# Replacements in an antibody Fv against the ribonuclease P protein

The target was the protein component of bacterial ribonuclease P, the enzyme that trims the 5′ ends of precursor tRNAs. Its site was largely helical, with R63, R66, L67, E70, R73, L74 and N75 in one stretch, Y98, F99, T100 and Y102 in another, and N97 in an adjoining loop.

Target sequence: MSGFSLRKDERILKGPHFKEVLTKGEKFQTGNFTVIFNPNDADKNRLGITVSKKVGNAVKRNRVKRLVREFFRLNKTQIPCCHDIVFIAKKGAASLNYFTLYEELKGFLE

Starting Fv: VH: QVQLVQSGAEVKKPGASVKVSCKAFGYTFTDYYMHWVRQAPGQGLEWVGWINADTGETNYAQKFQGRVTMTRDTSISTAYMELSRLRSDDTAVYYCARQLDTGPPADIWGQGTMVTVSS VL: DIQMTQSPSSVSASVGDRVTIACRASESIGNFVNWYQQRPGKAPQLLIYAATFLESGVPSRFSGSGSGTDFTLTINSLQPEDFATYYCQQLGYKSSTFGGGTKLEIK

Folding the sequences together gives this model.
């Protein structure tokens, strides 16, 4: 059993917080994601993930979520603190693996 | 239970080829890469390459380019490594090891297959 | 190819000691390092992945540290069952390389 889930306090769980990031956050484009950073008043980064149905079926969408969560979990100490961070997956995200996702997103690490 | 079961020991002459199999049990075969790693007697571990069980895409260590072919049969959840033009220094235990394509760990290894190359 | 230089090649230690094993990569590899334990006649077993993350079921006396080029496996309070050979591995998309190994012998 190699993966840890993110803790509940490391996830954006409330709709208003999610909406705030989407409307106020600073947006960055990568090949397969829109990544949005919004400063928060917590002592840690929090992660939200949106994967539309255009990316694929439920299995593929959940796989994309696992990829992003794993990236966040394994690199959380290198992500600049402290923000609510939302990943919006583009259609091509379903073809990524952990290594190609890391290469795409490593620019967000310090 | 999750495990990888490899084919039995092989004795080969120089110049021959060997094909080692690795059958997966207890997990979704196509969610993982399969790595092949060898270990000559008394020596360290040496990476041979990987195959993506879903797509069939491969990557081989430079040392083995042109001599190794990795394949798989998804219908029987089995990966294969074939090494051609064998030399005595190919004598080793050959391991398969899985790696989840959504994460970095290579967590489950096969029992190993001894390949002996001698005249 | 990325080279992994592992040191020492062997170490003798007593039960209860702290043992440190080092690996150095020939170029920066982020945190793409795994550590394995191999007992004689057995397949390697994963201890640490992504440089610092403990694999499930591995005793907490094992820890990993480092990023970039310099990586360390530490065994705190050595136990008799820790007598084995240890390998680091750089694990990248295009290739992978193992360190030369460290044989841990109990005095």
């Amino acid at each position: 059993m190699s993966g840890f889930s993110l803790r509940k306090d490391e996830r954006i769980l409330k709709g208003p917080h999610f909406k705030e990031v989407l409307t106020k956050g600073e947006k960055f484009q990568t090949g397969n994601f829109t990544v949005i950073f919004n400063p928060n008043d917590a002592d840690k980064n929090r992660l939200g993930i949106t994967v539309s149905k255009k990316v694929g079926n439920a299995v593929k969408r959940n796989r994309v979520k696992r990829l992003v969560r794993e990236f966040f979990r394994l690199n959380k100490t290198q992500i600049p603190c402290c923000h609510d961070i939302v990943f919006i997956a583009k259609k091509g995200a379903a073809s990524l693996n952990y290594f190609t996702l890391y290469e795409e997103l490593k620019g967000f690490l310090e | 239970q999750v495990q990888l079961v490899q084919s039995g020991a092989e004795v080969k002459k120089p110049g021959a080829s060997v094909k080692v199999s690795c059958k997966a049990f207890g997990y979704t075969f196509t969610d993982y890469y399969m790595h092949w790693v060898r270990q000559a007697p008394g020596q360290g571990l040496e990476w041979v390459g990987w195959i993506n069980a879903d797509t069939g895409e491969t990557n081989y260590a430079q040392k083995f380019q042109g001599r190794v072919t990795m394949t798989r049969d998804t219908s029987i959840s089995t990966a294969y490594m074939e090494l051609s033009r064998l030399r005595s220094d190919d004598t080793a235990v050959y391991y398969c090891a899985r790696q989840l394509d959504t994460g970095p760990p290579a967590d489950i290894w096969g029992q190993g297959t001894m390949v002996t190359v001698s005249s | 190819d990325i080279q992994m230089t592992q040191s020492p090649s062997s170490v003798s230690a007593s039960v209860g000691d702290r043992v440190t094993i080092a690996c150095r990569a020939s170029e920066s590899i982020g945190n793409f390092v795994n550590w394995y334990q191999q007992r004689p006649g057995k397949a390697p077993q994963l201890l640490i992945y992504a440089a610092t993350f403990l694999e499930s079921g591995v005793p907490s006396r094992f820890s990993g540290s480092g990023s970039g080029t310099d990586f360390t496996l530490t065994i705190n309070s050595l136990q008799p069952e820790d007598f084995a050979t240890y390998y680091c591995q750089q694990l990248g998309y295009k290739s992978s390389t193992f360190g030369g190994g460290t044989k841990l012998e109990i005095k």

All structures here were modeled, so every effect on binding should be read as a prediction rather than a measurement. HC and LC mark the antibody's heavy and light chains, each numbered sequentially. Each variant was made from, and compared with, the best design so far, called the template.

## HC Y33D

In CDR-H1, aspartate replaced HC Y33, which had hydrogen-bonded to target N97. The calculation strongly disfavored the variant and gave no reliable complex. One possible reason was the cost of stripping water from a carboxylate near the ring of target F99.

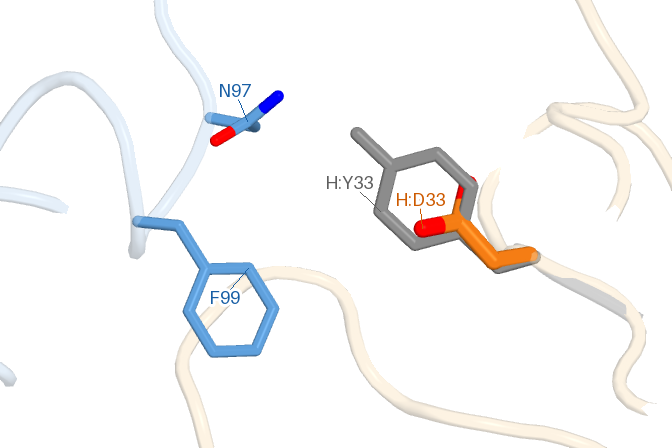
HC Y33D is laid onto the template's pose beside target N97 and F99, with the old side chain gray, the new one orange and target residues blue. Throughout, dashed lines are the polar contacts of just the one model drawn; the text goes by what most predictions agree on, which may be fewer bonds.

## LC Y93W

LC Y93 in CDR-L3, which lay against target F99 and T100, became tryptophan. The calculation had no clear preference, and the template was kept. The indole preserved those contacts and reached target N97, while LC Y49 met target F4. Either aromatic ring apparently covered this patch adequately.

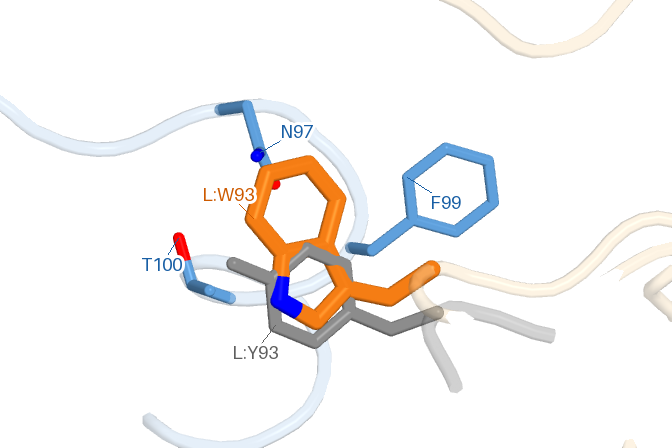
LC Y93W is shown with target N97, F99 and T100.

## LC Y49V and LC F53L

Valine replaced framework residue LC Y49, which had hydrogen-bonded to target R73, and leucine replaced LC F53 of CDR-L2, which had rested on target L74. The pair was heavily disfavored, and its placement on the target was uncertain. Losing the hydroxyl or the broad aromatic surfaces may have been responsible, but the effects could not be separated.

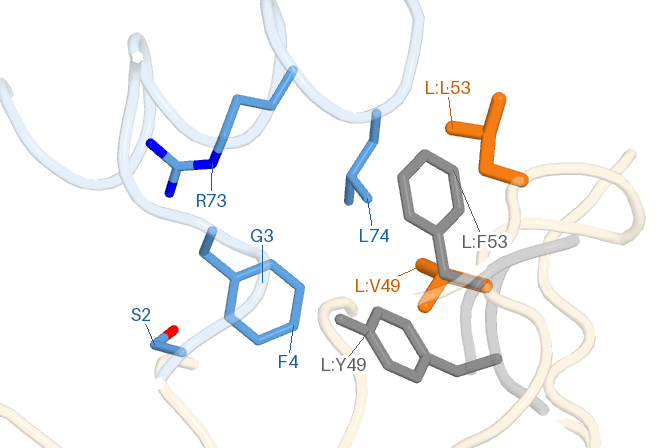
LC Y49V and LC F53L are shown with target S2, G3, F4, R73 and L74.

## HC Y33V

HC Y33, the hydrogen-bond partner of target N97, was changed to valine. This variant was neither favored nor disfavored, so tyrosine stayed. Valine made no persistent target contact, which suggested that the hydrogen bond was dispensable and that aspartate had suffered for another reason, perhaps its charge.

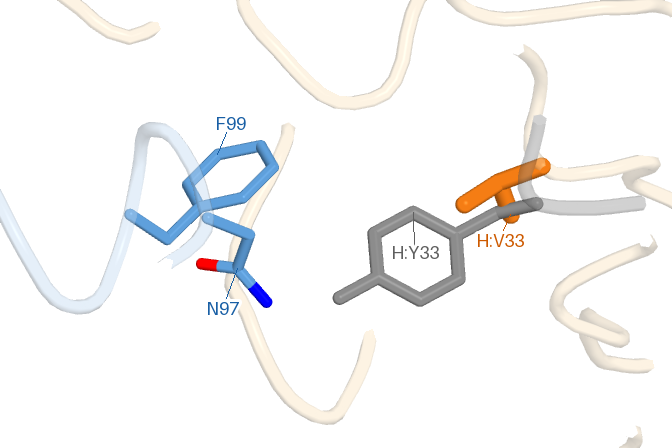
HC Y33V is shown with target N97 and F99.

## HC P104W and LC G30V

Tryptophan replaced HC P104, which sat against target L74 from CDR-H3, and valine replaced LC G30, which grazed target Y102 from CDR-L1. The calculation disfavored the combination by a wide margin, and no dependable pose emerged. Both replacements added bulk and removed residues with distinctive backbone preferences, so either might have crowded the interface or distorted a loop.

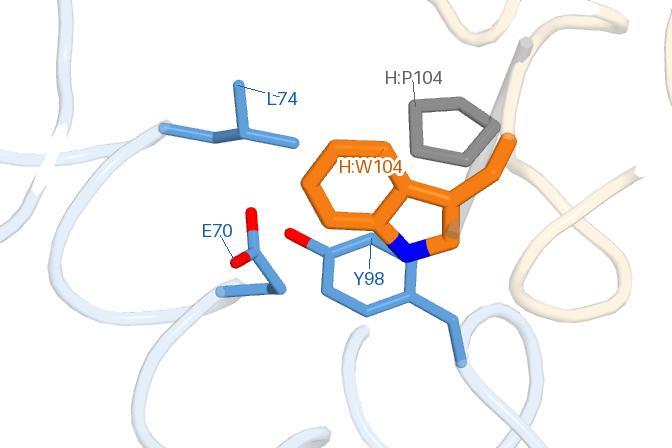
HC P104W is shown with target E70, L74 and Y98.

## HC T102L

HC T102 in CDR-H3, nestled against target R63 and L67, became leucine. The replacement was disfavored. Leucine contacted target N97 and F99 instead, while HC L100, HC D101 and LC Y49 gained contacts with target R66, L67 and L74, respectively. HC Y33 lost its bond to target N97, and LC Y93 left target T100. The longer side chain probably fitted threonine's niche poorly and shifted the pose.

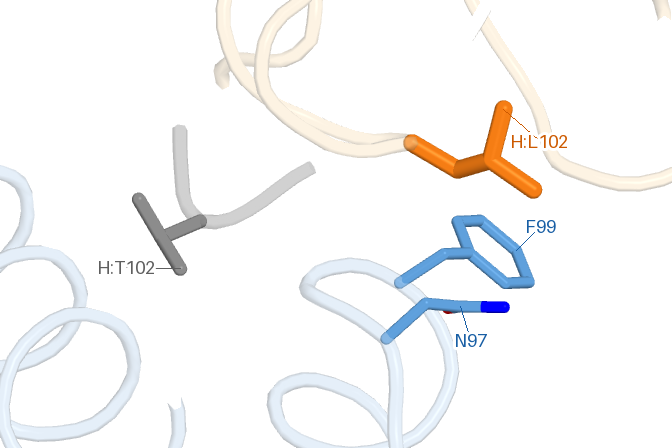
HC T102L is shown with target N97 and F99, the old binder laid onto the new pose.

## HC Y33N and HC Q99N

Asparagine replaced both HC Y33, bonded to target N97, and HC Q99 of CDR-H3, which leaned on target F99. The calculation disfavored this variant. Neither asparagine held a target contact, although LC Y49 gained one with target L74. Since valine had been tolerated at HC position 33, the shortening of HC Q99 was a plausible cause, but it was not tested alone.

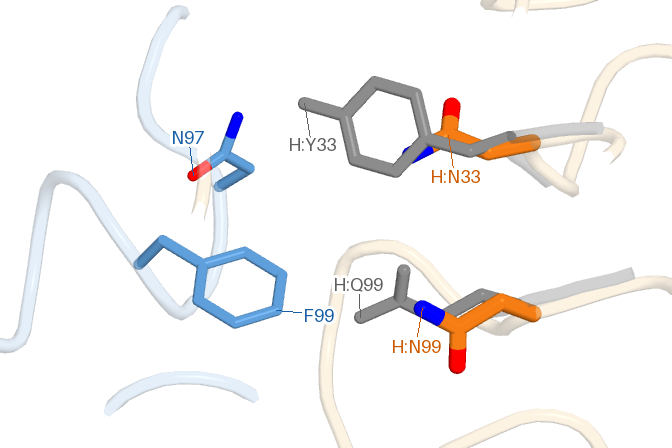
HC Y33N and HC Q99N are shown with target N97 and F99.

## LC N31I and LC S56M

LC N31 in CDR-L1, hydrogen-bonded to target N75 and the backbone of target L74, became isoleucine. LC S56 in CDR-L2, which had no lasting target contact, became methionine. Together they were strongly disfavored, leaving no trustworthy model of the complex. Isoleucine's inability to form side-chain hydrogen bonds was the likelier explanation, though methionine could have contributed.

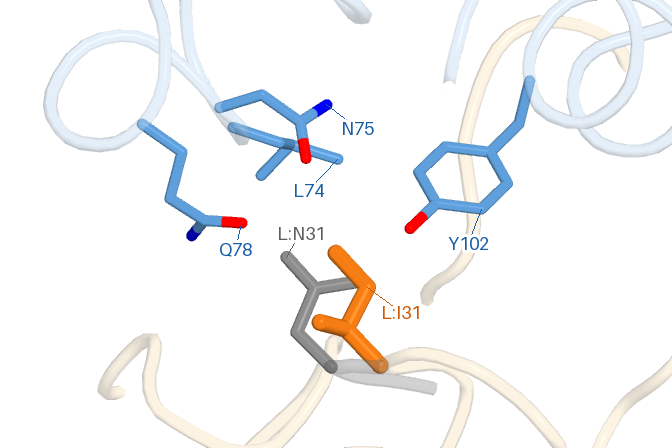
LC N31I is shown with target L74, N75, Q78 and Y102.

## LC G30Y

Tyrosine replaced LC G30, which had only brushed target Y102. The variant was disfavored by the calculation. The new ring lay against target Y102 and hydrogen-bonded to target K106, but neighboring LC N31 lost its bond to the backbone of target L74. The added bulk may have displaced the loop at a cost that the new contacts did not repay.

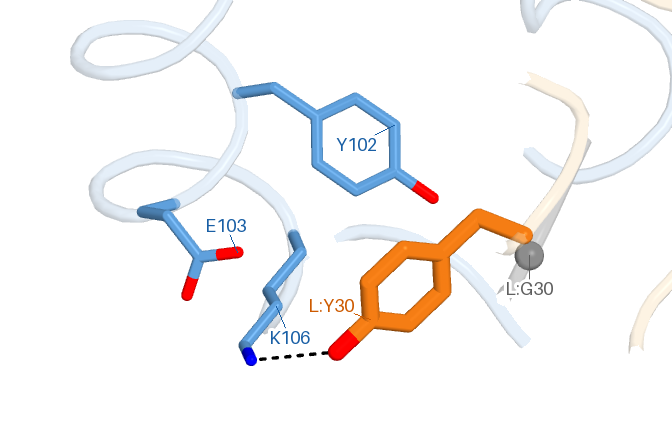
LC G30Y is shown with target Y102, E103 and K106.

## HC G103K

HC G103 in CDR-H3, in faint contact with target E70 and Y98, became lysine. The calculation strongly favored this variant, which became the template. Lysine ran alongside target E70 and formed a salt bridge with it, and LC Y93 gained a hydrogen bond to target N97. Added packing and complementary charge apparently outweighed any repulsion from nearby target R73.

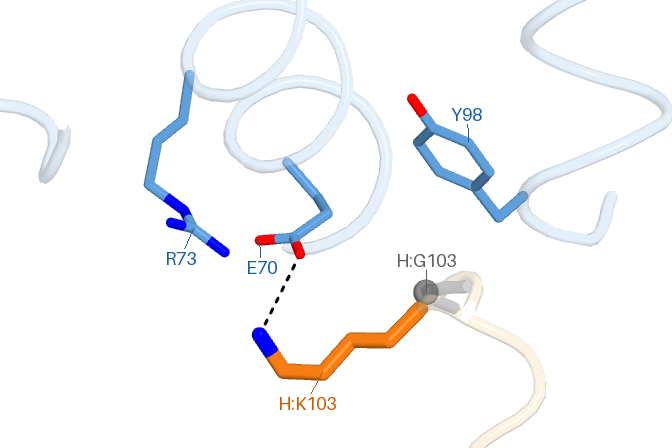
HC G103K is shown with target E70, R73 and Y98.

## HC D101T

Threonine replaced HC D101 of CDR-H3, which had formed a salt bridge with target R63 and a backbone-to-backbone hydrogen bond with target Y98. The replacement was sharply disfavored, and the Fv could not be placed with confidence. With the rest of the loop unchanged, the charge pair may have been needed to hold CDR-H3 in position.

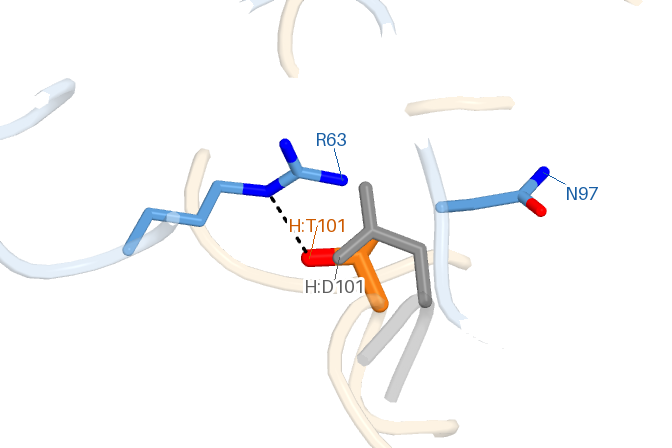
HC D101T is shown with target R63 and N97.

## HC T102F and LC L91I

HC T102, in contact with target R63 and L67, became phenylalanine, while LC L91 of CDR-L3, now only skimming target F99, became isoleucine. The calculation disfavored the pair. Phenylalanine met target R66 and L67, isoleucine settled against target F99, and LC Y93 lost its bond to target N97. As with leucine, bulk at HC position 102 may have been unwelcome, although the LC replacement could not be excluded.

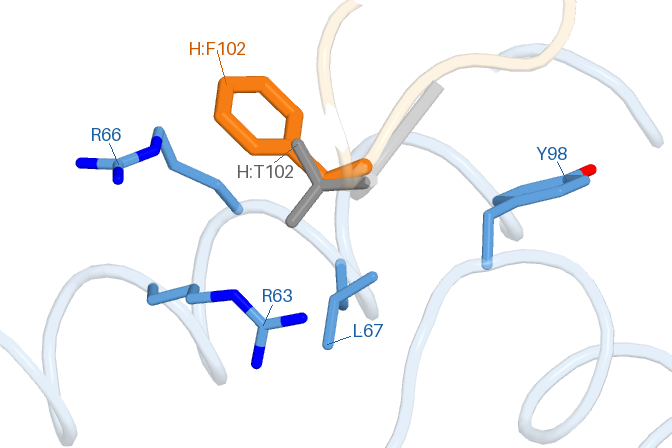
HC T102F is shown with target R63, R66, L67 and Y98.

## HC D101T and HC P105Q

Threonine again replaced HC D101, the partner of target R63 and Y98, while glutamine replaced HC P105, a CDR-H3 residue without a stable target contact. This combination was favored, and both replacements entered the template. Threonine kept the backbone bond to target Y98 and exchanged the salt bridge with target R63 for a hydrogen bond. Glutamine merely grazed target E70.

Because HC D101T alone had been sharply disfavored on the same template, HC P105Q made the difference in this setting. Its slight contact hardly explained the reversal. Removing proline may have let the loop adopt a shape that suited threonine.

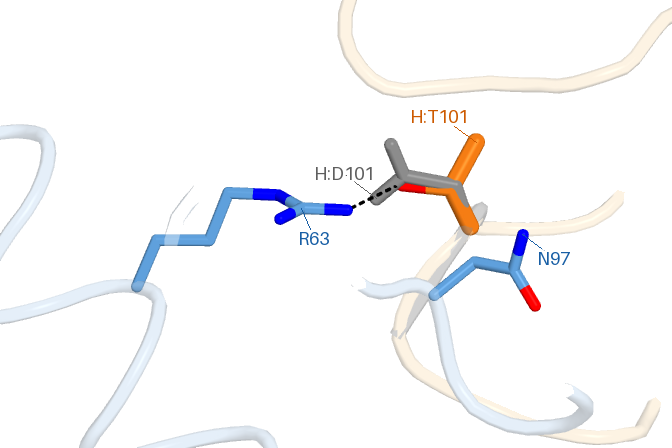
HC D101T, from the paired variant, is shown with target R63 and N97.

## LC V33L

LC V33 in CDR-L1, which had no sustained contact with the target, became leucine. The calculation was essentially indifferent, and valine was retained. Leucine did not engage the target either, so the modest gain in size was probably absorbed within the antibody.

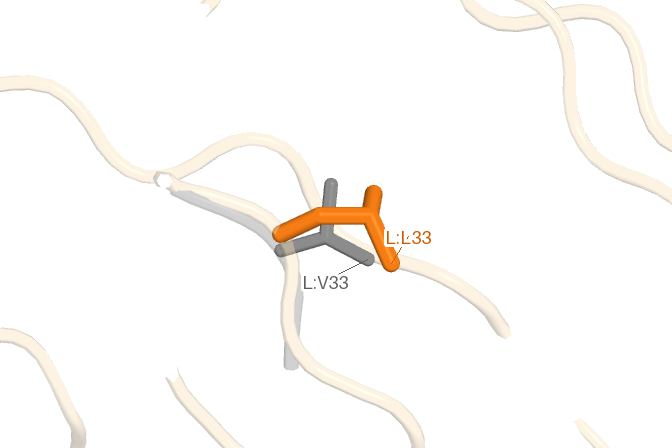
LC V33L is shown, with no target residue near enough to draw.

## LC F53M

Methionine replaced LC F53, whose ring rested on target L74. Neither residue was clearly favored, and the template stood. Methionine kept that contact and also reached target F4, suggesting that a flexible nonpolar chain could substitute for the ring.

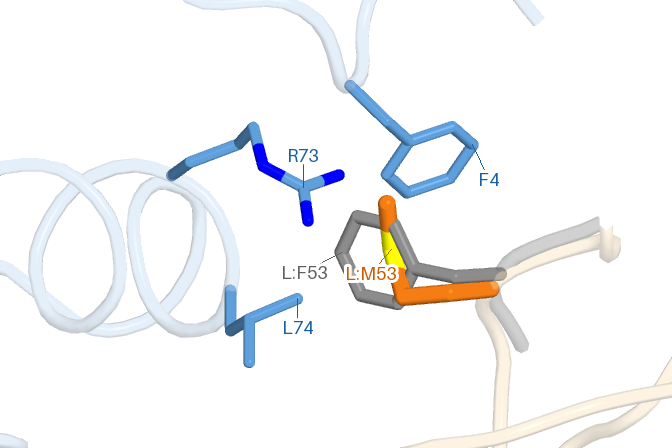
LC F53M is shown with target F4, R73 and L74.

## LC T52S

LC T52 in CDR-L2, which lacked a regular partner on the target, became serine. The variant came out about level with the template and was not carried forward. Serine found no partner either, and the missing methyl group seemed to matter little.

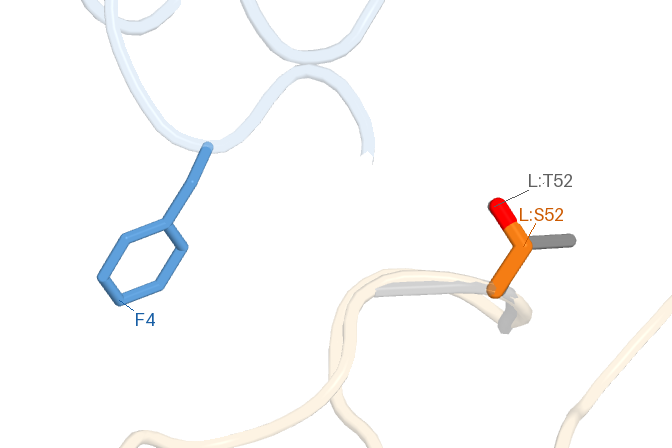
LC T52S is shown with target F4.

## HC L100D

Aspartate replaced HC L100, a CDR-H3 residue with no persistent target contact. The calculation favored the variant, making it the template. Aspartate also stayed clear of the target, so direct contacts did not explain the gain. It may have suited a solvent-facing position better, or offered longer-range attraction to the site's arginines.

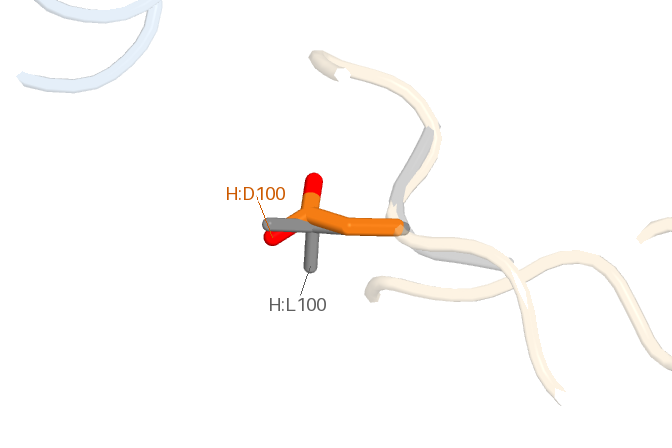
HC L100D is shown, with no target residue near enough to draw.

## The resulting Fv

The best design carried HC L100D, D101T, G103K and P105Q, all in CDR-H3, and was strongly favored over the starting Fv. Its interface was predicted with confidence. In this model HC K103 still lay against target E70, although the earlier salt bridge was no longer evident.

Final Fv: VH: QVQLVQSGAEVKKPGASVKVSCKAFGYTFTDYYMHWVRQAPGQGLEWVGWINADTGETNYAQKFQGRVTMTRDTSISTAYMELSRLRSDDTAVYYCARQDTTKPQADIWGQGTMVTVSS VL: DIQMTQSPSSVSASVGDRVTIACRASESIGNFVNWYQQRPGKAPQLLIYAATFLESGVPSRFSGSGSGTDFTLTINSLQPEDFATYYCQQLGYKSSTFGGGTKLEIK

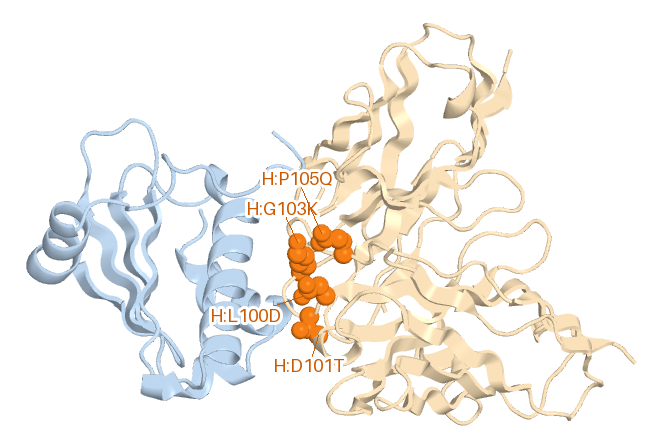
The final complex is shown with the target pale blue, the binder pale orange and the side chains that differ from the start as orange spheres.

## What the target asked of a binder

The predictions favored a CDR-H3 fitted closely to the helical site. Lysine at HC position 103, against target E70, brought the largest gain. Small HC T102 fitted against target R63 and L67, HC P104 met target L74 and Y98, and HC Q99 reached target F99. HC position 101 supplied a polar partner for target R63 and a backbone bond to target Y98, with threonine favored over aspartate only alongside HC P105Q. Aspartate was preferred to leucine at HC position 100, outside the direct contacts.

On the LC side, the favored models covered target Y98, F99 and Y102 with LC F32, target N97, F99 and T100 with LC Y93, and target L74 with LC Y49, A50 and F53. LC N31 and LC Y49 hydrogen-bonded to target N75 and R73, respectively. Tryptophan at LC position 93, methionine at LC position 53 and valine at HC position 33 were tolerated without benefit.

The predictions argued against aspartate at HC position 33 and added bulk at HC position 102 or LC position 30. With less certainty, because the replacements came in pairs, they also discouraged shortening HC Q99, enlarging HC P104 and removing the hydrogen-bonding groups of LC N31 or LC Y49. New contacts alone were a poor guide to predicted binding, especially when established ones were lost in exchange.